The target was the ubiquinone/menaquinone biosynthesis C-methylase UbiE from Actinomycetes: MTTMTNADQYEVIGGGFTEPLLAAAAITTGDRILDIGCGYGATTRAAALRSGSGLALGNDVNPAMVAAARESSAGIPNVTFEAGDAQIHPFPDGGFDVAVSRFGVMFFADPVAAFANIGRALRPGGRLAIAAVGRPEDNDLPALLASAIPGADNVHALSDPAYLTAVLDDAGFTEITVSPVATTITLAGGPEQAAGFLSEWGAFRDFLAPERHATVIAALARAAQPFRTGRGIRLRSSAWLAGATRPPSHHPRMP

The starting binder was a 123-residue nanobody: EVKLVESGGGLVQPGGSLRLSCAASGGVSNAAYSGWYRQTPGKQRDLVADINTEDVKAYGDSVKGRFTISRDNTKNTVYLQMNSLKPEDTAVYYCARTRVWIIGLGPTGITYWGQGTQVTVSS

Folding the sequences together gives this model.
């Protein structure tokens, strides 16, 4: 029996957004794709598959994630990975046809500068597609985590669609769309099993004193109780799916 | 730059009391956990007590009932009141502040440490 990996755990939480994201990206054969916040590389690999003769570059600020993504992608010729902060990383100007991100864009110190840098990496007329965590009232997991671990709900920086639109506009994008997409996260078993899963997925054992581990796990289990169903713990998950275009070279930006 | 400065350590007889203070400067006012660890030579640092932003406290088993953690957010300072001290409490006591943030969709953290203050309990 194969033990679930960290990569598998991230796909239980976020994987339901991959298909809507890549459909919105409208990847065609030959596209050069930039994946921001690539994690273990699942979205990068899926984008590369869609591009066929194209390629995908995954970027993540965490070198350990990049190392894991490279390992998981060994033998796939059109996928590569780089470590770097996408806000300042020197991507090739105009080097990509499409940029995508599954939950990798909510943590920039300066979001406008970050999206402007991503925009420079796109050719004129290139496309951006992102999934960003939606409103707090439409998402169960961040509040569930924060009930046990203060600060664990800090994922809502782009949760106001008007703000997200303004950030993309200020970064120089046009044809901006923002639509809701919702999925359900299902954690197997009862509240105790869900708390066990969340404790390993969130890696809190690496930064909390051992004396807090049992208390945090118990708090997670209590917080999961309202979400208990006959099919496991079921949590609402909602994201903004945003699309945008880098203007063509001769197209003036219009308010 | 984060700086943590401990004070209040020293020599005390068994049964005595001490109060440790940890003042912080720099960007740790939003630390999710603030508290104290202690270390004897050759051993790992062990939790003595910490307190989160909602005043939920945790204590090491050997100090429960004898030590009390508290904080004053206006002074960005965390206190450890140590009563009924025993020779086994002899250690270097380190102030600690842990910030929590997100990598991917999971929480993570980093702990900032003070330089430590010696507490010695002997007759």
């Amino acid at each position: 029996m194969t033990t679930m990996t960290n990569a598998d755990q991230y796909e239980v939480i976020g994987g339901g957004f991959t298909e809507p994201l890549l459909a919105a990206a409208a990847i065609t054969t030959g596209d050069r794709i930039l994946d921001i916040g690539c994690g273990y590389g699942a979205t990068t690999r899926a984008a590369a598959l869609r591009s066929g003769s194209g390629l995908a570059l995954g970027n993540d600020v965490n070198p350990a994630m990049v190392a894991a993504a490279r390992e998981s992608s060994a033998g796939i010729p059109n996928v590569t990975f780089e470590a770097g902060d996408a806000q300042i990383h020197p991507f090739p100007d105009g080097g990509f046809d499409v940029a995508v991100s599954r939950f990798g864009v909510m943590f920039f110190a300066d979001p406008v500068a970050a999206f402007a840098n991503i925009g420079r990496a796109l050719r004129p007329g290139g496309r951006l597609a992102i999934a960003a965590v939606g409103r707090p009232e439409d998402n169960d997991l961040p509040a569930l985590l924060a009930s046990a671990i203060p600060g664990a709900d800090n994922v809502h920086a782009l949760s106001d669609p008007a703000y997200l639109t303004a950030v993309l506009d200020d970064a120089g994008f046009t044809e901006i769309t923002v639509s809701p997409v919702a999925t359900t996260i299902t954690l197997a078993g009862g509240p105790e099993q869900a708390a066990g899963f969340l404790s390993e997925w969130g890696a809190f054992r690496d930064f909390l004193a051992p004396e807090r581990h049992a208390t945090v796990i118990a708090a997670l289990a209590r917080a999961a109780q309202p979400f208990r169903t006959g099919r496991g713990i079921r949590l609402r998950s909602s994201a903004w799916l945003a699309g945008a275009t880098r203007p063509p070279s001769h197209h003036p930006r219009m308010p | 730059e984060v700086k943590l400065v401990e004070s209040g350590g020293g020599l005390v007889q068994p049964g005595g009391s001490l109060r440790l203070s940890c003042a912080a400067s720099g960007g740790v006012s939003n630390a999710a956990y603030s508290g104290w660890y202690r270390q004897t030579p050759g051993k790992q640092r062990d939790l003595v007590a910490d307190i989160n932003t909602e005043d939920v406290k945790a204590y090491g088993d050997s100090v429960k009932g004898r030590f009390t953690i508290s904080r004053d957010n206006t002074k960005n300072t965390v206190y450890l009141q140590m009563n009924s001290l025993k020779p086994e409490d002899t250690a270097v006591y380190y102030c600690a502040r842990t910030r929590v943030w997100i990598i991917g969709l999971g929480p993570t953290g980093i702990t900032y440490w003070g330089q430590g203050t010696q507490v010695t309990v002997s007759s």

The site included a target stretch from Ile149 to Val155, a mostly hydrophobic patch around Phe207, and the charged Glu211 and Arg212. All three of the nanobody's binding loops (CDR1, CDR2 and CDR3) reached it, as did part of the framework. Residues are numbered sequentially along each chain, not by an antibody scheme. All structures and outcomes here are computed predictions that have not been checked by experiment. Each mutant was compared with its parent, the best design up to that point.

## Val28→Ile

Binder Val28, in CDR1, had no stable contact with the target. The predicted binding verdict on Val28→Ile was that it worsened. The mutant could not be placed reliably on the target, so no contacts explained the decline, and valine stayed.

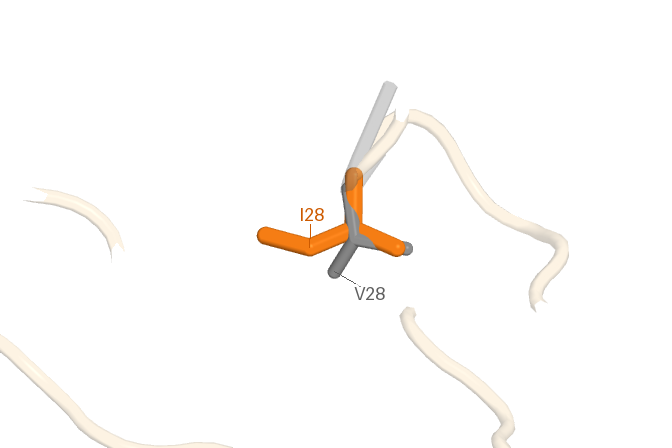
Val28→Ile, with the old side chain gray and the new one orange; target residues, blue in other close-ups, are too distant to appear. These views use one predicted model apiece and draw its polar contacts as dashes; the text counts only contacts that most of the models share.

## Gly104→Ala

Gly104, in CDR3, grazed target Tyr10 and Phe107. Applied to the parent, Gly104→Ala disfavored modelled binding. The mutant's position on the target was uncertain, and it was dropped. The loop may need a backbone shape that glycine adopts more easily than alanine.

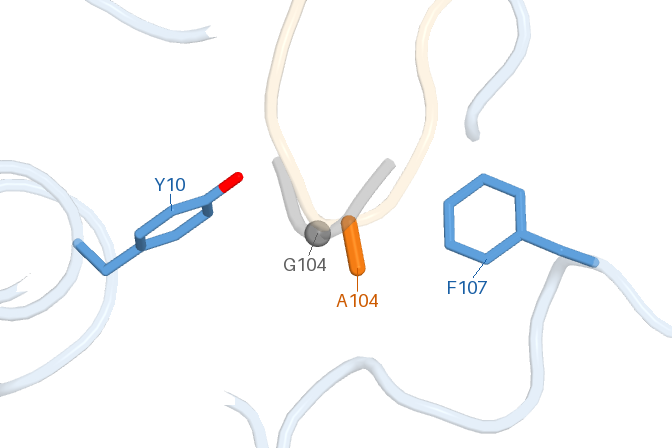
Gly104→Ala beside target Tyr10 and Phe107.

## Thr98→Ile

Thr98, in CDR3, made only glancing contact with target Phe207. The predicted effect of Thr98→Ile was much stronger binding, and this mutant became the parent.

Ile98 packed against Phe207, probably because a larger, wholly nonpolar side chain suits an aromatic ring better than threonine does. Elsewhere, binder Asn30 gained a hydrogen bond to target Asp153, binder Thr53 gained one to the backbone of target Pro150, and binder Tyr33 reached target Ile149. Binder Ile102 lost contact with target Phe107 and Val155. Part of the benefit may therefore have come from a wider settling of the interface.

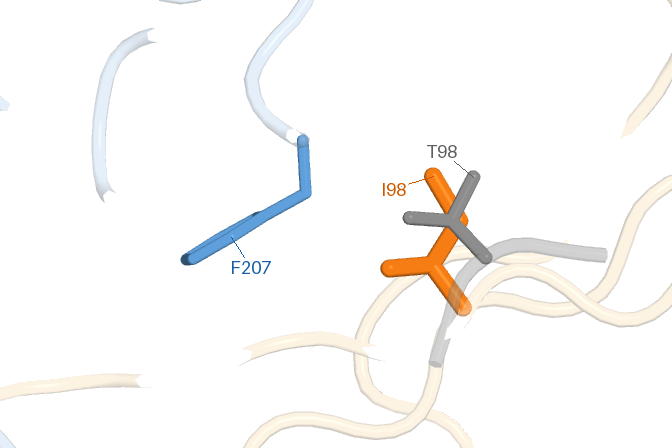
Thr98→Ile beside target Phe207.

## Tyr33→Gln

Tyr33, in CDR1, lay against target Ile149, Leu208 and Arg212. Tyr33→Gln seemed to diminish predicted affinity sharply, and tyrosine was kept. Gln33 formed a hydrogen bond to Arg212 but lost the packing. A polar amide was probably a poor neighbor for the hydrophobic Ile149 and Leu208, even with a new bond to offer.

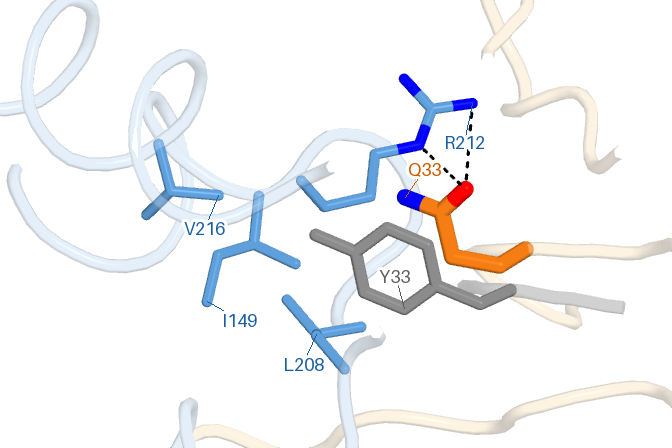
Tyr33→Gln with target Ile149, Leu208, Arg212 and Val216.

## Ile98→Leu

The parent's Ile98 rested on target Phe207. With Ile98→Leu, computed binding held steady. Leucine met the same ring, suggesting that either hydrophobic shape could serve. The hydrogen bond from binder Asn30 to target Asp153 disappeared at little apparent cost. The parent retained isoleucine.

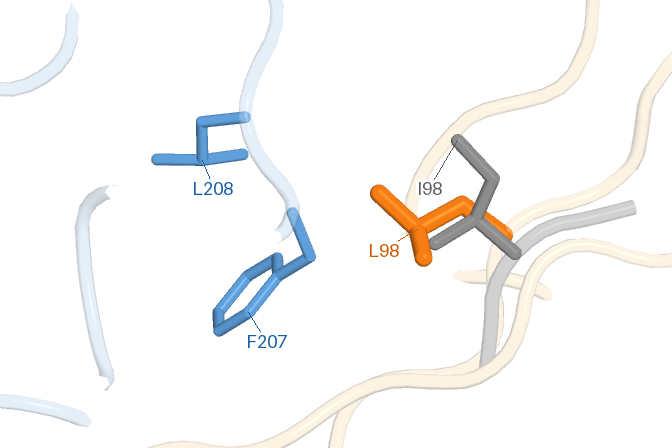
Ile98→Leu near target Phe207 and Leu208.

## Arg99→Lys

Arg99, in CDR3, formed a salt bridge with target Asp153. In the parent, Arg99→Lys was predicted to be binding-neutral. Lysine kept the positive charge but made no lasting target contact, so the bridge probably contributed little. Arginine stayed.

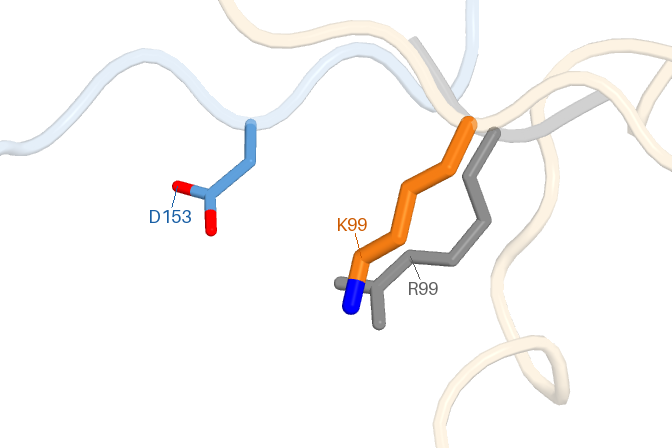
Arg99→Lys with target Asp153.

## Thr53→Val

Thr53, in CDR2, hydrogen-bonded to the backbone of target Pro150 and touched Gly151 next to it. After Thr53→Val, expected binding was neither stronger nor weaker, and the parent was unchanged. Valine, similar in shape but lacking the hydroxyl, packed against both residues, which may have offset the lost bond.

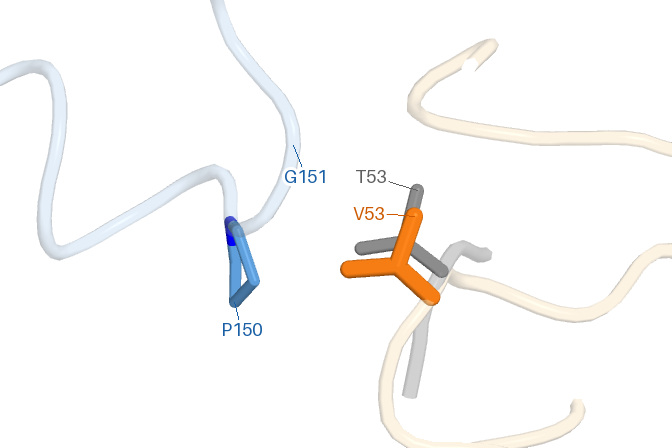
Thr53→Val next to target Pro150 and Gly151.

## Ile103→Leu

Ile103, in CDR3, sat against target Phe107 and Val155. Ile103→Leu seemed to leave modelled affinity intact. Leucine kept both contacts, although binder Trp101 lost its own with Val155. This patch apparently accepted either branching pattern, and isoleucine remained.

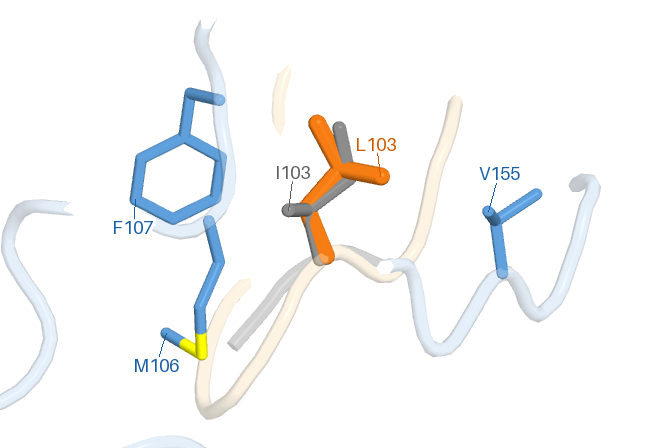
Ile103→Leu with target Met106, Phe107 and Val155.

## Tyr59→Trp

Tyr59, in CDR2, only brushed target Glu211. The computed verdict on Tyr59→Trp was essentially unchanged binding, so tyrosine stayed. Tryptophan made the same faint contact, suggesting that a larger ring had little to gain at this edge of the site.

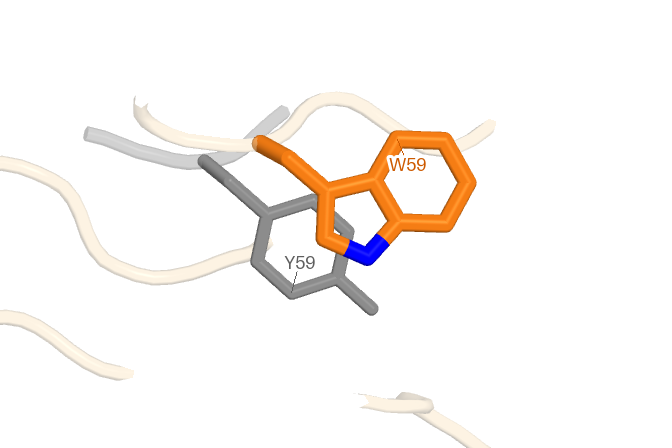
Tyr59→Trp, with no target residue near enough to be drawn.

## Asp50→Glu

Asp50, in CDR2, formed a salt bridge with target Arg212. Applied to the parent, Asp50→Glu strongly disfavored predicted binding and was discarded.

Glu50 still touched Arg212, but the bridge was gone. Binder Ala58 also lost contact with Arg212, binder Thr53 with target Gly151, and binder Asn30 its hydrogen bond to target Asp153. The charge was the same, so the extra methylene probably put the carboxylate out of position and disturbed the surrounding fit.

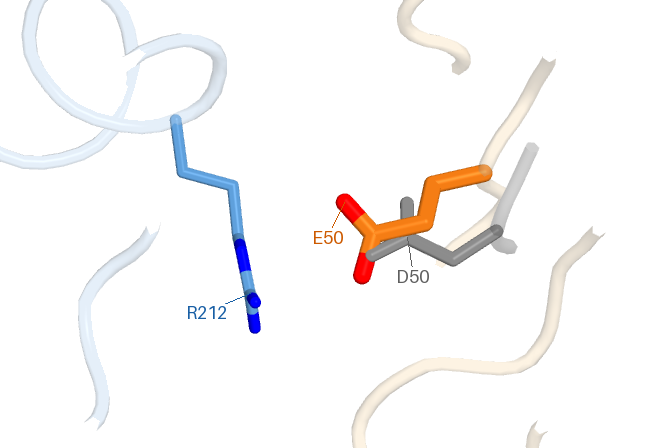
Asp50→Glu beside target Arg212.

## Arg99→Pro

Binder Arg99 still paired with target Asp153. The predicted effect of Arg99→Pro was far weaker binding, and the parent stood. No dependable bound arrangement emerged. Since lysine had given up the same bridge harmlessly, the likelier cause was the backbone: proline restricts its angles and lacks an amide hydrogen, which could distort CDR3.

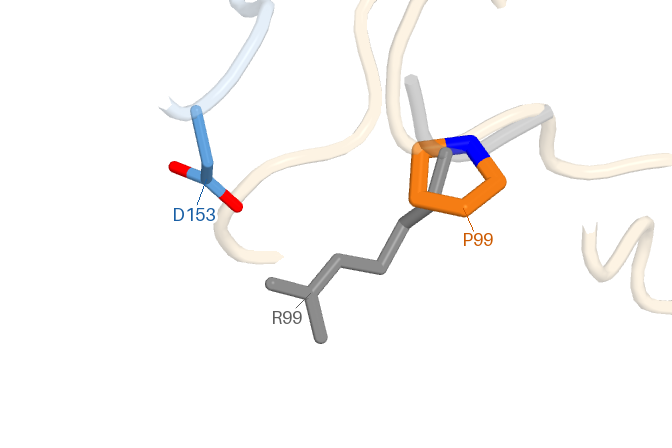
Arg99→Pro laid onto the parent's pose, with target Asp153.

## Gly109→Thr

Gly109, in CDR3, lightly touched target Phe207. Gly109→Thr appeared to diminish computed affinity, and glycine was kept. Thr109 packed against Phe207, and binder Thr108 reached target Phe107. However, binder Ile98 lost Phe207 and binder Leu105 lost target Trp201. The added side chain may have displaced better contacts than it supplied.

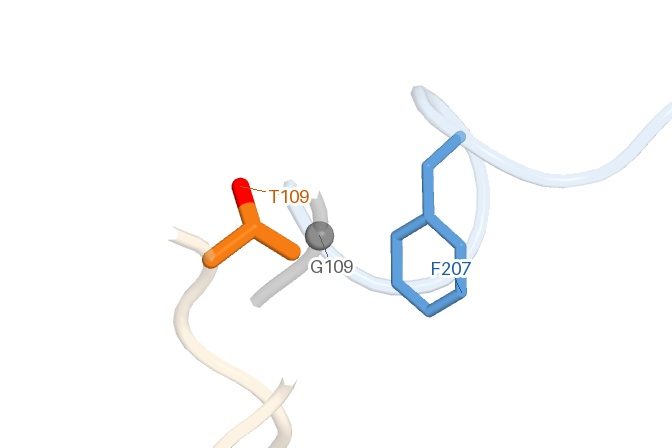
Gly109→Thr near target Phe207.

## Pro107→Val

Pro107, in CDR3, lay among target Trp201, Phe204 and Phe207. With Pro107→Val, predicted binding improved, and this mutant, still carrying Ile98, became the parent.

Val107 kept Phe204 and Phe207 while exchanging Trp201 for target Leu145 and Gly202. Binder Leu105 also gained contact with target Leu141. Removing proline's constraint while staying hydrophobic may have let the loop fit these helical surfaces more closely.

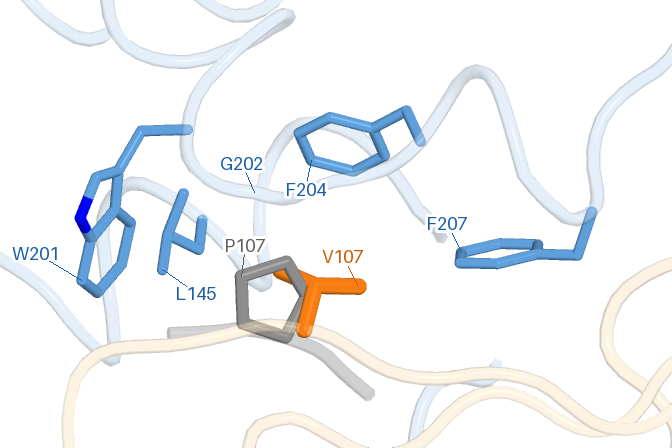
Pro107→Val with target Leu145, Trp201, Gly202, Phe204 and Phe207.

## Tyr33→Leu

Binder Tyr33 still contacted target Ile149, Leu208 and Arg212. In the new parent, Tyr33→Leu was modelled as binding-neutral, and tyrosine stayed. Leucine merely skimmed Leu208 and Arg212. Set beside the glutamine result in the earlier parent, this suggested that hydrophobic character mattered more here than the ring's particular contacts.

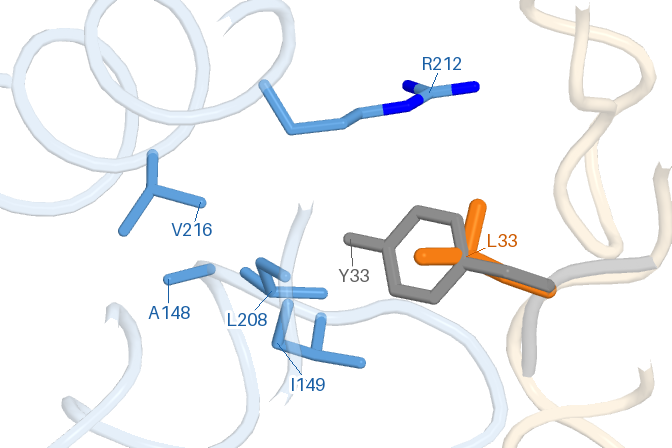
Tyr33→Leu with target Ala148, Ile149, Leu208, Arg212 and Val216.

## Ile102→Leu

Ile102, in CDR3, nestled against target Pro142, Leu145, Ala146, Ala152 and Asn154, and made backbone-to-backbone hydrogen bonds with target Asp153 and Val155. The expected effect of Ile102→Leu was weaker binding, so it was not carried forward. Leucine preserved the hydrogen bonds and most of the packing but lost Pro142, while binder Val107 lost target Gly202. Isoleucine, which branches closer to the backbone, probably fitted this pocket better.

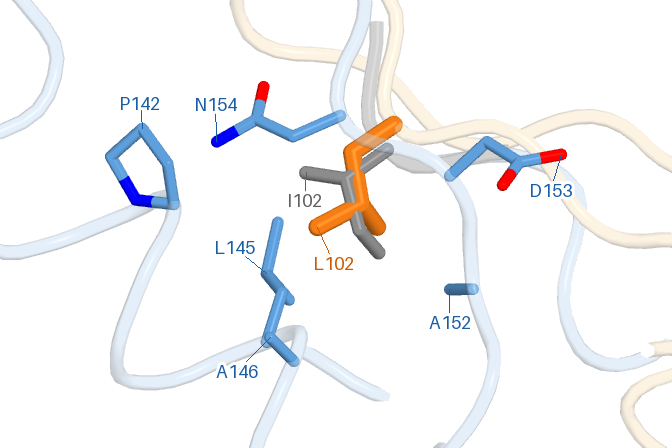
Ile102→Leu among target Pro142, Leu145, Ala146, Ala152, Asp153 and Asn154.

## Asn52→Arg

Asn52, in CDR2, had marginal contact with target Pro150 and Arg212. Asn52→Arg seemed to reduce predicted affinity greatly and was dropped.

Arg52 packed against Pro150 and hydrogen-bonded to its backbone, but binder Thr53 lost its own bond there. Binder Ala32 and Tyr33 also lost contact with target Gly151 and Ile149, respectively. The long side chain may have crowded its neighbors, and its positive charge may have been unwelcome near Arg212.

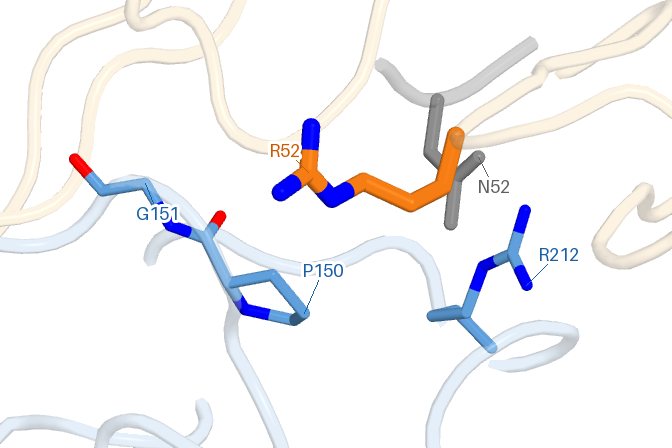
Asn52→Arg with target Pro150, Gly151 and Arg212.

## The resulting design

The best design carried Thr98→Ile + Pro107→Val. It was predicted to bind far better than the starting nanobody, and its interface was modelled with confidence.

Its sequence was: EVKLVESGGGLVQPGGSLRLSCAASGGVSNAAYSGWYRQTPGKQRDLVADINTEDVKAYGDSVKGRFTISRDNTKNTVYLQMNSLKPEDTAVYYCARIRVWIIGLGVTGITYWGQGTQVTVSS

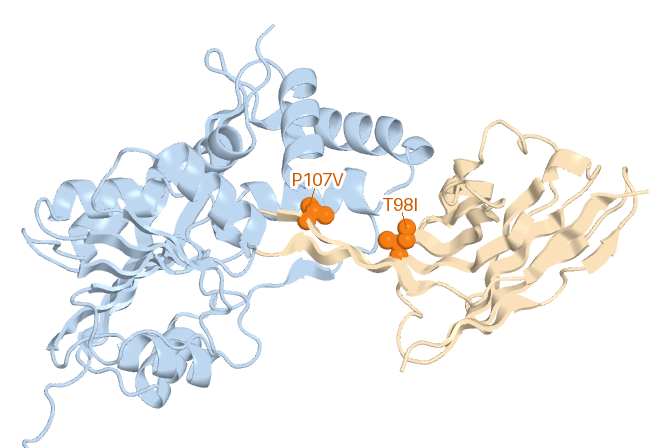
The whole final complex, with the target pale blue, the binder pale orange, and the side chains from Thr98→Ile + Pro107→Val as orange spheres.

## What this target wants

The predictions favored a largely hydrophobic CDR3. Binder position 98 did best with isoleucine or leucine against target Phe207, and position 107 with valine against target Leu145, Phe204 and Phe207. Position 102 preferred isoleucine, whereas 103 accepted leucine too. Binder Val100 and Ile102 paired their backbones with the target strand from Asp153 to Val155, and binder Trp101 and Leu105 added packing.

Outside CDR3, the predictions favored the short acidic Asp50 opposite target Arg212, and a side chain with ample nonpolar surface, tyrosine or leucine, at binder position 33. Binder positions 53, 59 and 99 tolerated conservative mutations without benefit.

The binder changes to avoid, on these predictions, were glutamine at 33, a longer acid at 50, arginine at 52, proline at 99, the side chains tried in place of Gly104 and Gly109 and, for no evident reason, isoleucine at 28. Overall, the modelled site favored closer hydrophobic packing around Phe207 and a preserved salt bridge to Arg212, while a new hydrogen bond alone did not ensure a gain.